Nanobody design against a PemK/MazF family toxin

A lysine on one strand of the target meets three acidic residues of the starting nanobody at once. It belongs to a type II toxin-antitoxin system PemK/MazF family toxin, at a site where lysine-rich strands adjoin a loop carrying histidine, threonine and isoleucine. All structures and outcomes here are computational predictions, and none comes from an assay.

Target sequence: MNLKMLKRSSLALAKATEYIGKLMTAKFPYYNNQENRIKFKKRPILIIGVEKKQFPCDVTVLPVSKVSHKRHIHPEFDVEVSGNKCKQLKLHHSPSYIRTHKIATVHSSDIGHTIISDMRTIDKELFDHIKASHHKFVKNILFQ

Starting nanobody: EVQLVESGGGLVQAGGSLRLSCVASGIDISDDELAWYRQPPGNERDWVATIYETATNYADSVKGRFTVSRDNAKNTLYLQMNSLEPEDTATYYCWDDDEEIWGQGTLVTVSS

A model of the two together, with the target as the first chain:
Amino acid sequence: MNLKMLKRSSLALAKATEYIGKLMTAKFPYYNNQENRIKFKKRPILIIGVEKKQFPCDVTVLPVSKVSHKRHIHPEFDVEVSGNKCKQLKLHHSPSYIRTHKIATVHSSDIGHTIISDMRTIDKELFDHIKASHHKFVKNILFQ
Amino acid sequence: EVQLVESGGGLVQAGGSLRLSCVASGIDISDDELAWYRQPPGNERDWVATIYETATNYADSVKGRFTVSRDNAKNTLYLQMNSLEPEDTATYYCWDDDEEIWGQGTLVTVSS
Repeated sequence: MNLKMLKRSSLALAKATEYIGKLMTAKFPYYNNQENRIKFKKRPILIIGVEKKQFPCDVTVLPVSKVSHKRHIHPEFDVEVSGNKCKQLKLHHSPSYIRTHKIATVHSSDIGHTIISDMRTIDKELFDHIKASHHKFVKNILFQ
Repeated sequence: EVQLVESGGGLVQAGGSLRLSCVASGIDISDDELAWYRQPPGNERDWVATIYETATNYADSVKGRFTVSRDNAKNTLYLQMNSLEPEDTATYYCWDDDEEIWGQGTLVTVSS
């Protein structure tokens, strides 16, 4: 067994709180119809929280997606980013959606080394809006 | 069969340049997060550079000297290595982070 592969993450020795607000990549499962099996694909994610001050740890993320089927766009909780903002954030697809209702927890070992951009630095108001949107979603679920 | 094959390694004098290639076959790497790692003699394999779409990141030891790039039409990842130093001597490996596949490696030796 190659222990280096199991412990090699760009985040292994880094302070985790510095990554809150960064757009990065995380590995997500999908079903591959051609190969008839589950495979994994790197997807853009926004880090909104961390379990501990130091990696390795779990991180809380919101997925970033082009949302291929328009009927799946949530009118309230999918935050749209398009045009020049996509260029500033270095997001390949315009529009892209930060899906504030689709929170996930991923271990830092499943996060790639690539830093797409730092949303908190580039547009703090957008980052705060995204967090507020997620907070509202959680309140809606918990206090129906 | 799915393979990543590195090439372009060799012997170079300090201050010189090399360009490494990693050609993928049996798999389309266009949307994958790709990386270069290196293993110096007698040491562990260390991260060098990554690329996802157009975003890149580098280890501090190579920033400003190395450039990672990709050509999706050729299904190929590149590493341009400039201002090479003896401490850059290593076997260089291509890594597909999505598929978790290593290449076979290409040896770079930098002499003083």

Residues are numbered sequentially along each chain, not by an antibody scheme. The lysine is target K42, and its partners are binder E33 in CDR1 and D97 and D98 in CDR3. The binder's CDR2 lies along target H113 to I116. Each step makes one or more replacements in the parent, the best design so far, and is compared with it.

1. Does A55L+D98E cost us anything in binding to the target? Result: Yes, predicted binding falls sharply, and the parent stays. In the parent, A55 in CDR2 rests against target I116, while D98 in CDR3 touches target K41 and K42 and hydrogen bonds to the K42 backbone. The variant cannot be placed reliably on the target. Both replacements lengthen a side chain and may disturb a close fit, but their effects cannot be separated.

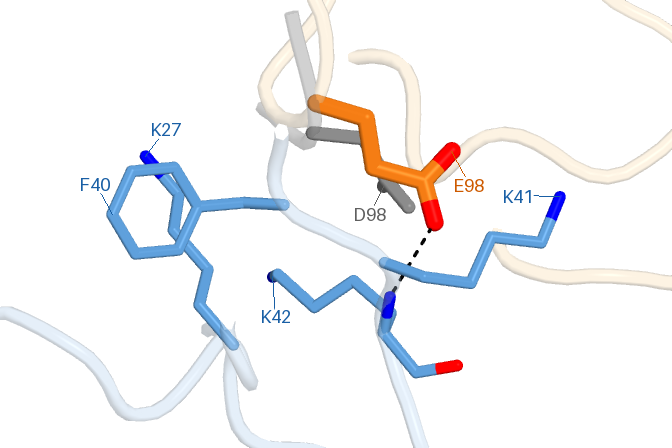
D98E beside target K27, F40, K41 and K42, with the old side chain gray, the new one orange and target residues blue, as in all close-ups. Dashes in these pictures mark polar contacts in a single prediction; a bond that most other predictions lack is treated as absent in the text.

2. Is this binder improved by T54I? Result: It appears so; predicted binding improves, and T54I is carried forward. Threonine at this CDR2 position makes no lasting contact, whereas isoleucine lies against target loop residues K90 and H92. Its larger nonpolar surface probably suits the lysine's hydrocarbon stem and the histidine ring. Binder N57 also moves its hydrogen bond from the backbone of target H113 to that of I115 and touches T114, while binder E33 picks up the H113 backbone.

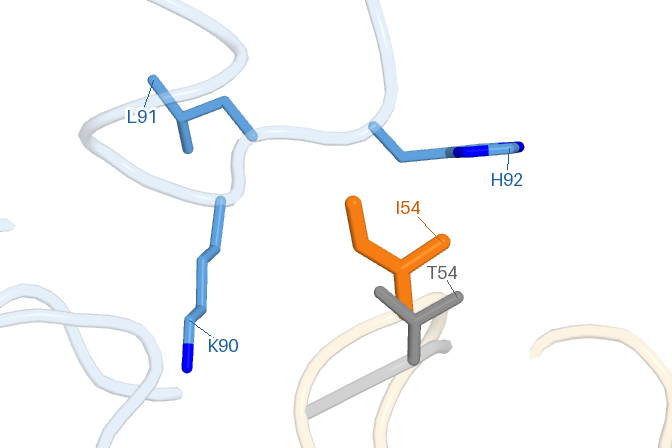
T54I beside target K90, L91 and H92.

3. Can you tell me whether I51Y affects how the binder binds the target? Result: It seems to; predicted binding weakens greatly, and the parent is kept. I51 in CDR2 only grazes target T114, yet the tyrosine variant has no dependable bound structure. So faint a contact does not explain the loss. The bulky ring may disturb the shape of CDR2 itself.

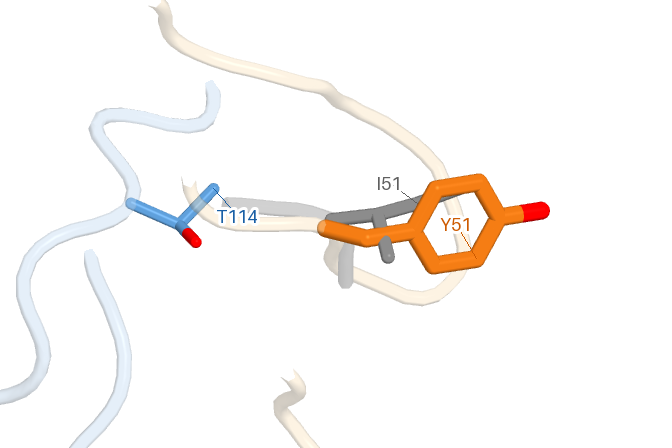
I51Y laid onto the parent's pose, near target T114.

4. How would D97W change the binder's engagement with the target? Result: It weakens predicted engagement and is dropped. D97 in CDR3 forms salt bridges with target K7 and K42. Tryptophan keeps the backbone hydrogen bond to target K27 and spreads over A26, K27, K42 and D110 to G112, but it carries no charge. The pose shifts, and although some contacts form elsewhere, binder D32 and E33 lose their salt bridges to target K41 and K42 respectively, and binder W47 no longer rests on target H113. The added surface apparently cannot repay the lost charge pairing.

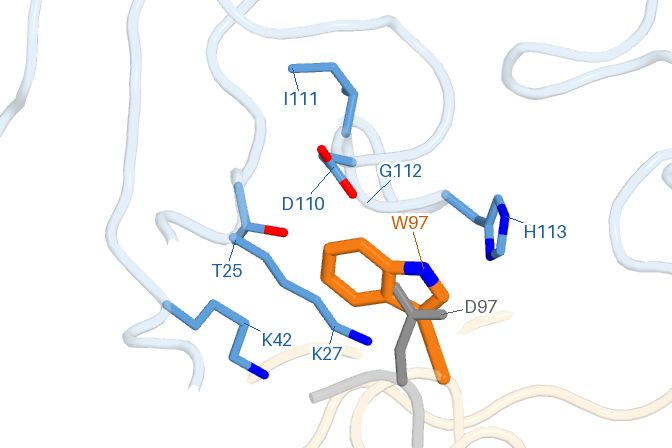
D97W among target T25, K27, K42 and D110 to H113.

5. Does I54S sacrifice binding strength? Result: Yes, predicted strength is sacrificed, so I54 stays. Serine gives up the contacts with target K90 and H92. Binder N57 also leaves target T114 and returns its hydrogen bond from the I115 backbone to that of H113. This largely reverses step 2, suggesting that small polar side chains at binder position 54 offer too little surface to hold the neighboring target loop.

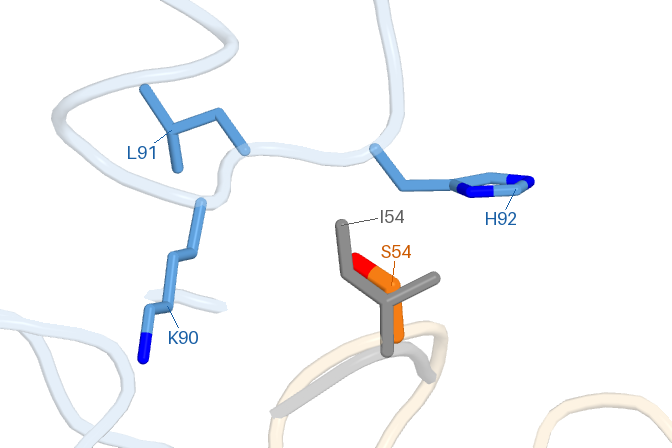
I54S beside target K90, L91 and H92.

6. Does A55S+D98E cost us anything in binding? Result: Yes, much of the predicted binding is lost, and neither replacement is kept. The parent has A55 against target I116 and D98 hydrogen bonded to the backbone of target K42; the variant finds no convincing placement. D98E is shared with step 1, which casts suspicion on the longer acid. It is never tried alone, however, and binder position 55 might tolerate neither leucine nor serine.

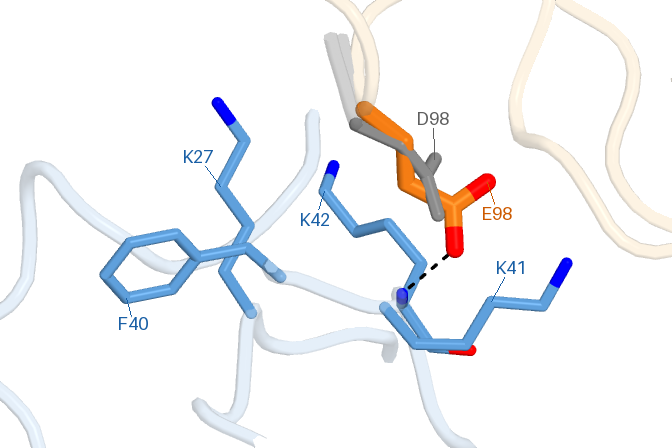
D98E near target K27, F40, K41 and K42.

7. Is this binder improved by Y52S+N57Y? Result: It appears not; predicted binding worsens greatly, and the parent stands. In CDR2, the Y52 ring covers target T25, P44, T114 and I116, while N57 touches target T114 and I115 and bonds to the I115 backbone. The variant's position is too uncertain to read contacts from. Removing one ring may empty a packing site, and adding another may crowd the target loop, but either could account for the loss.

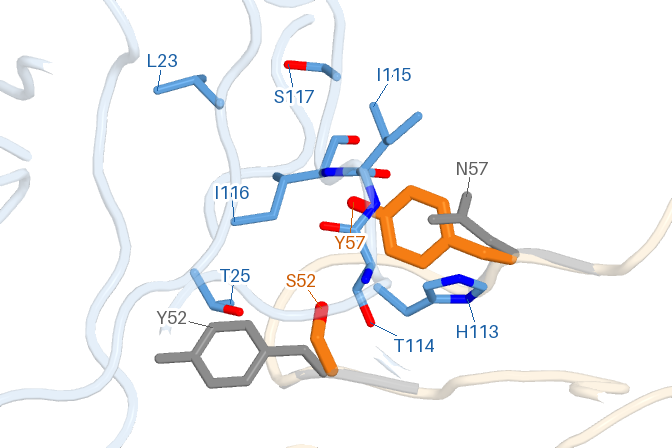
Y52S+N57Y laid onto the parent's pose, with target L23, T25 and H113 to S117.

8. Can you tell me whether E33F+T50S affects binding? Result: It seems to; predicted binding is far weaker, and the pair is discarded. Binder E33 forms a salt bridge with target K42 and hydrogen bonds to T25, T114 and the backbone of H113 and T114. Binder T50, in CDR2, touches target H113 and bonds to T114. No reliable complex emerges for the variant. Phenylalanine can make none of the glutamate's polar links, so it is the likelier cause, though this step does not isolate it.

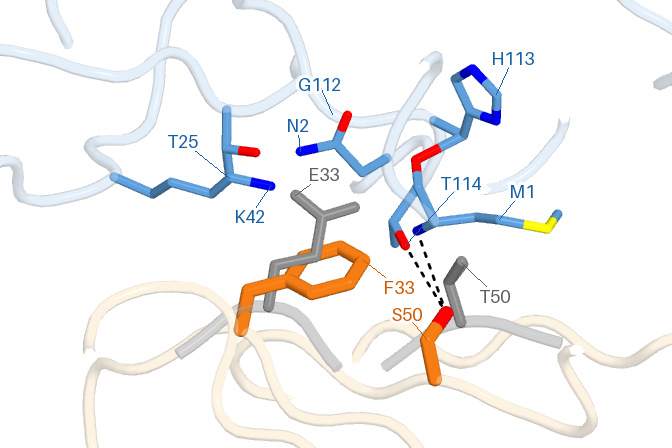
E33F+T50S with target residues including T25, K42, G112, H113 and T114.

9. How would T50L change the binder's engagement with the target? Result: It weakens predicted engagement severely and is not kept. Leucine removes the hydroxyl that bonds to target T114 and puts more bulk beside H113, and the variant has no trustworthy pose. The position probably needs a small side chain that can hydrogen bond.

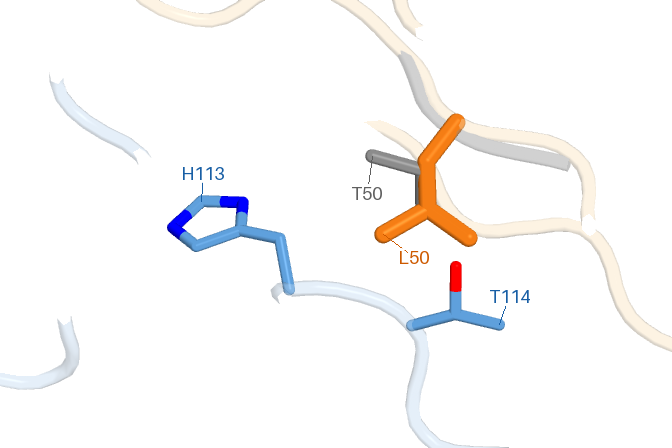
T50L laid onto the parent's pose, beside target H113 and T114.

10. Does N57T sacrifice binding strength? Result: No, predicted strength improves, and N57T joins T54I in the parent. Threonine keeps the hydrogen bond to the backbone of target I115, though it lacks the asparagine's packing against T114 and I115 in this model. Elsewhere, binder E33 gains packing against target K42. These contacts do not clearly explain the gain; a shorter, branched side chain may hold the same bond with less freedom to move.

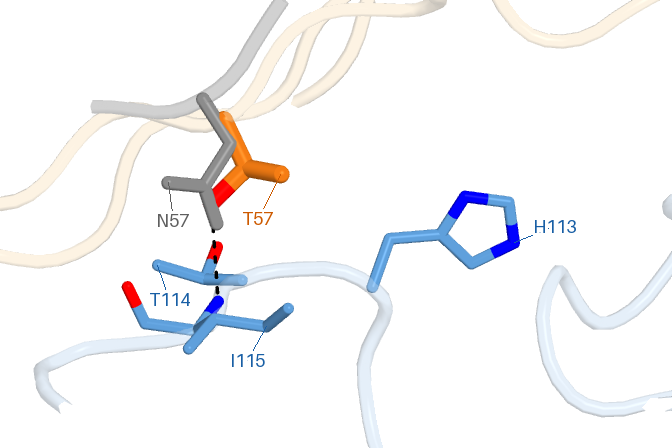
N57T beside target H113, T114 and I115.

11. Does E33I cost us anything in binding to the target? Result: Yes, the predicted loss is large, and E33 remains. Isoleucine can supply neither the salt bridge to target K42 nor the side-chain hydrogen bonds to T25 and T114, and the variant settles into no clear binding position. As a single replacement, it supports the suspicion from step 8 that a nonpolar residue cannot serve this polar spot.

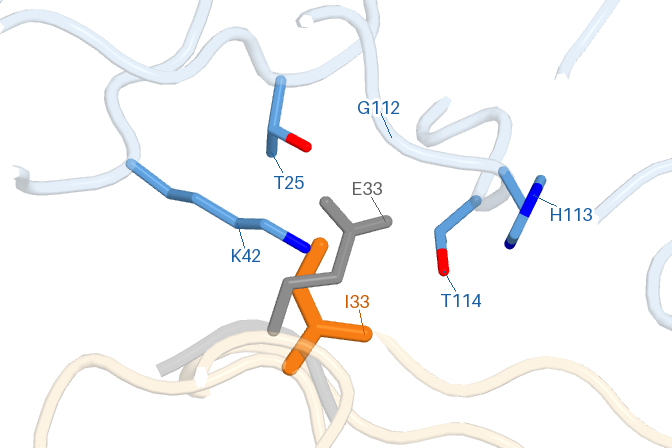
E33I among target T25, K42, G112, H113 and T114.

12. Is this binder improved by E99D? Result: It appears not; predicted binding is about the same, so the parent keeps E99. Either acid at this CDR3 position forms a salt bridge with target K39. Binder T57 gains contact with target T114 and I115, and binder W102 with target L6, to no evident benefit. Side-chain length seems to matter little here while the charge pair survives.

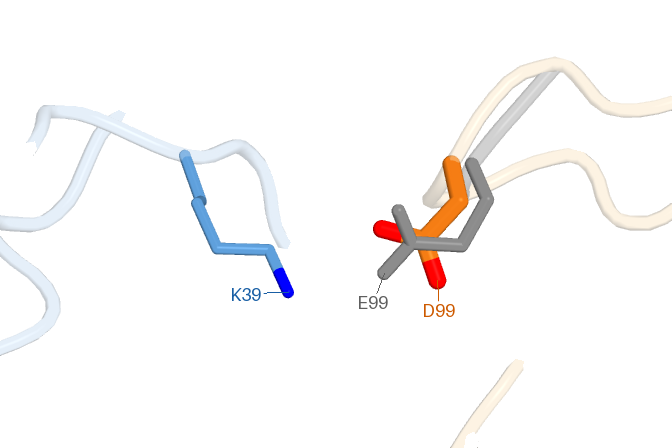
E99D beside target K39.

13. Can you tell me whether Y52I affects how the binder binds? Result: It seems to; predicted binding drops steeply, and the parent is unchanged. In this parent, Y52 lies against target T25, K42, P44, T114 and I116 and hydrogen bonds to the K42 backbone. With isoleucine, the arrangement of the complex is uncertain. Nonpolar character alone seems insufficient without the tyrosine's reach, flat ring and hydroxyl.

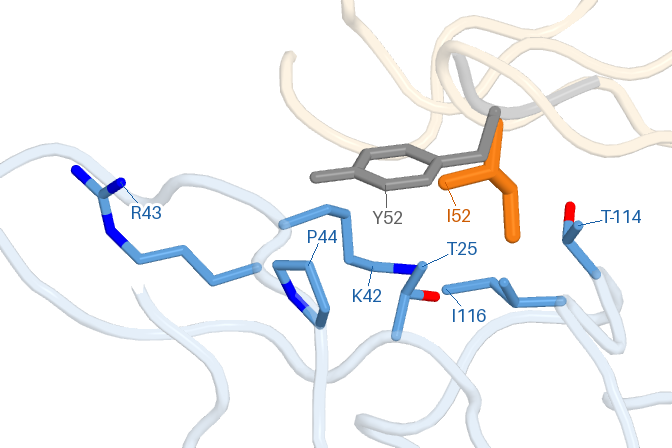
Y52I laid onto the parent's pose, with target T25, K42, R43, P44, T114 and I116.

14. How would Y52E change the binder's engagement with the target? Result: It greatly weakens predicted engagement, and Y52 stays. An acid might seem a match for nearby target K42, but the variant cannot be positioned with confidence. Glutamate probably fails to cover target P44 and I116 as the ring does, and burying a charge against them would be costly. Serine, isoleucine and glutamate all lack that ring, which may be their shared weakness.

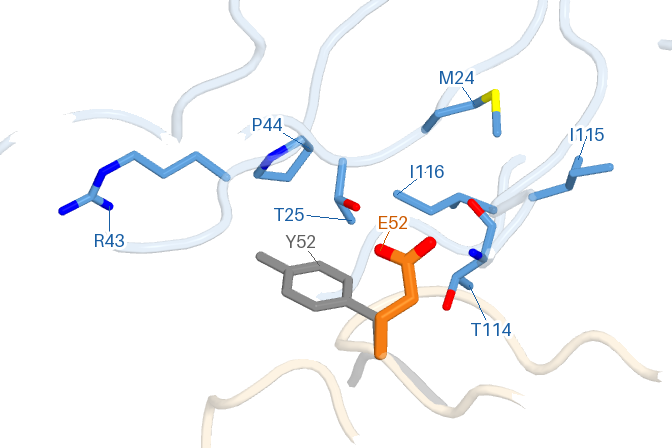
Y52E laid onto the parent's pose, with target M24, T25, R43, P44 and T114 to I116.

15. Does T57R sacrifice binding strength? Result: Yes, a great deal of predicted strength is sacrificed, and T57 is retained. Threonine bonds to the backbone of target I115, whereas the arginine variant yields no credible bound model. Arginine may be too large for a spot that accepts asparagine and threonine, which would also fit the tyrosine in step 7. Its positive charge may be a further burden near this lysine-rich surface.

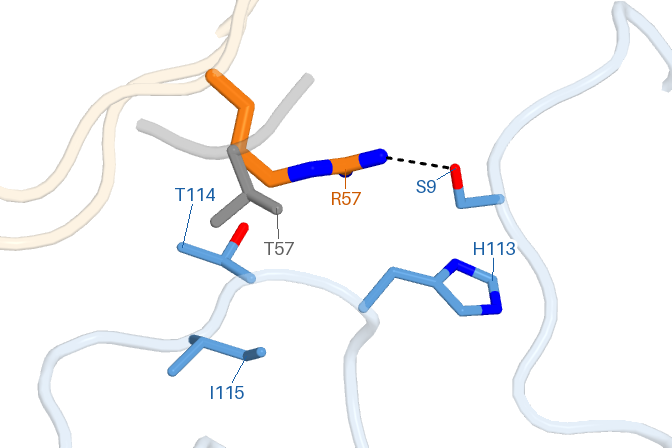
T57R near target S9, H113, T114 and I115.

16. Does T50S+W95F cost us anything in binding to the target? Result: No, it gains predicted binding, and both replacements are carried forward. Binder S50 gives up packing against target H113, keeps the hydrogen bond to T114 and adds one to its backbone. In CDR3, W95 touches target K7, while F95 has no persistent contact. Binder T57 also gains packing against target T114 and I115, and binder D97 a salt bridge with target K27. Neither replacement can take the credit alone, but serine's presence here further points to E33F as the problem in step 8.

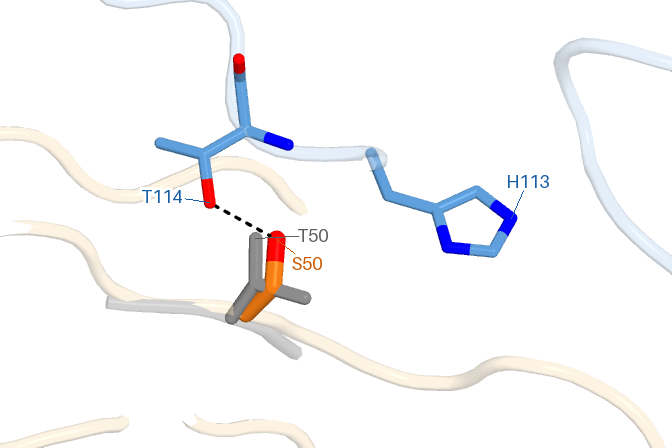
T50S beside target H113 and T114.

The best design overall carries T50S+T54I+N57T+W95F. It is predicted to bind far better than the start, and its interface is modelled with confidence.

Final nanobody: EVQLVESGGGLVQAGGSLRLSCVASGIDISDDELAWYRQPPGNERDWVASIYEIATTYADSVKGRFTVSRDNAKNTLYLQMNSLEPEDTATYYCFDDDEEIWGQGTLVTVSS

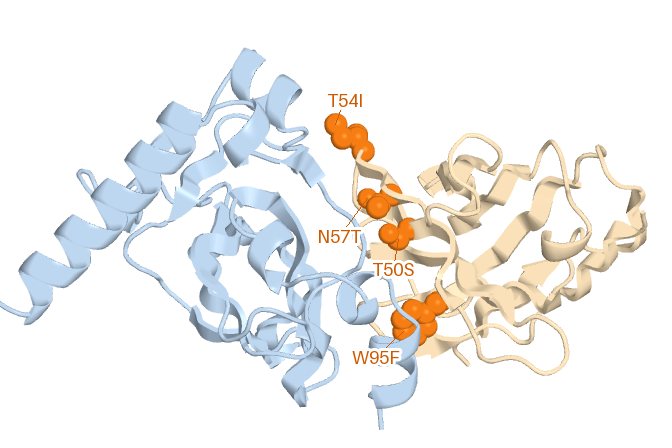
The whole final complex, with the target pale blue, the binder pale orange and the side chains that differ from the start as orange spheres.

What does this target want from a binder? At the center, the predictions favor a glutamate at binder position 33, linking target K42, T25 and T114, and a tyrosine at 52, covering target T25, P44, T114 and I116. Along the target loop, they favor small hydrogen-bonding side chains: serine or threonine at binder position 50 for target T114, and threonine at 57 for the backbone of target I115. At binder position 54, an isoleucine reaching target K90 does better than serine or threonine.

The favored designs also face the target's lysines with acids: binder D32, D97, D98, E99 and E100 pair with target K27, K39, K41 and K42, and position 99 accepts either acid. The predictions argue against nonpolar residues at binder position 33, loss of the ring at 52, bulkier side chains at 50, 51 or 57, and trading the charge at 97 for aromatic surface. A55 and D98 are best left alone, though they are only tested together.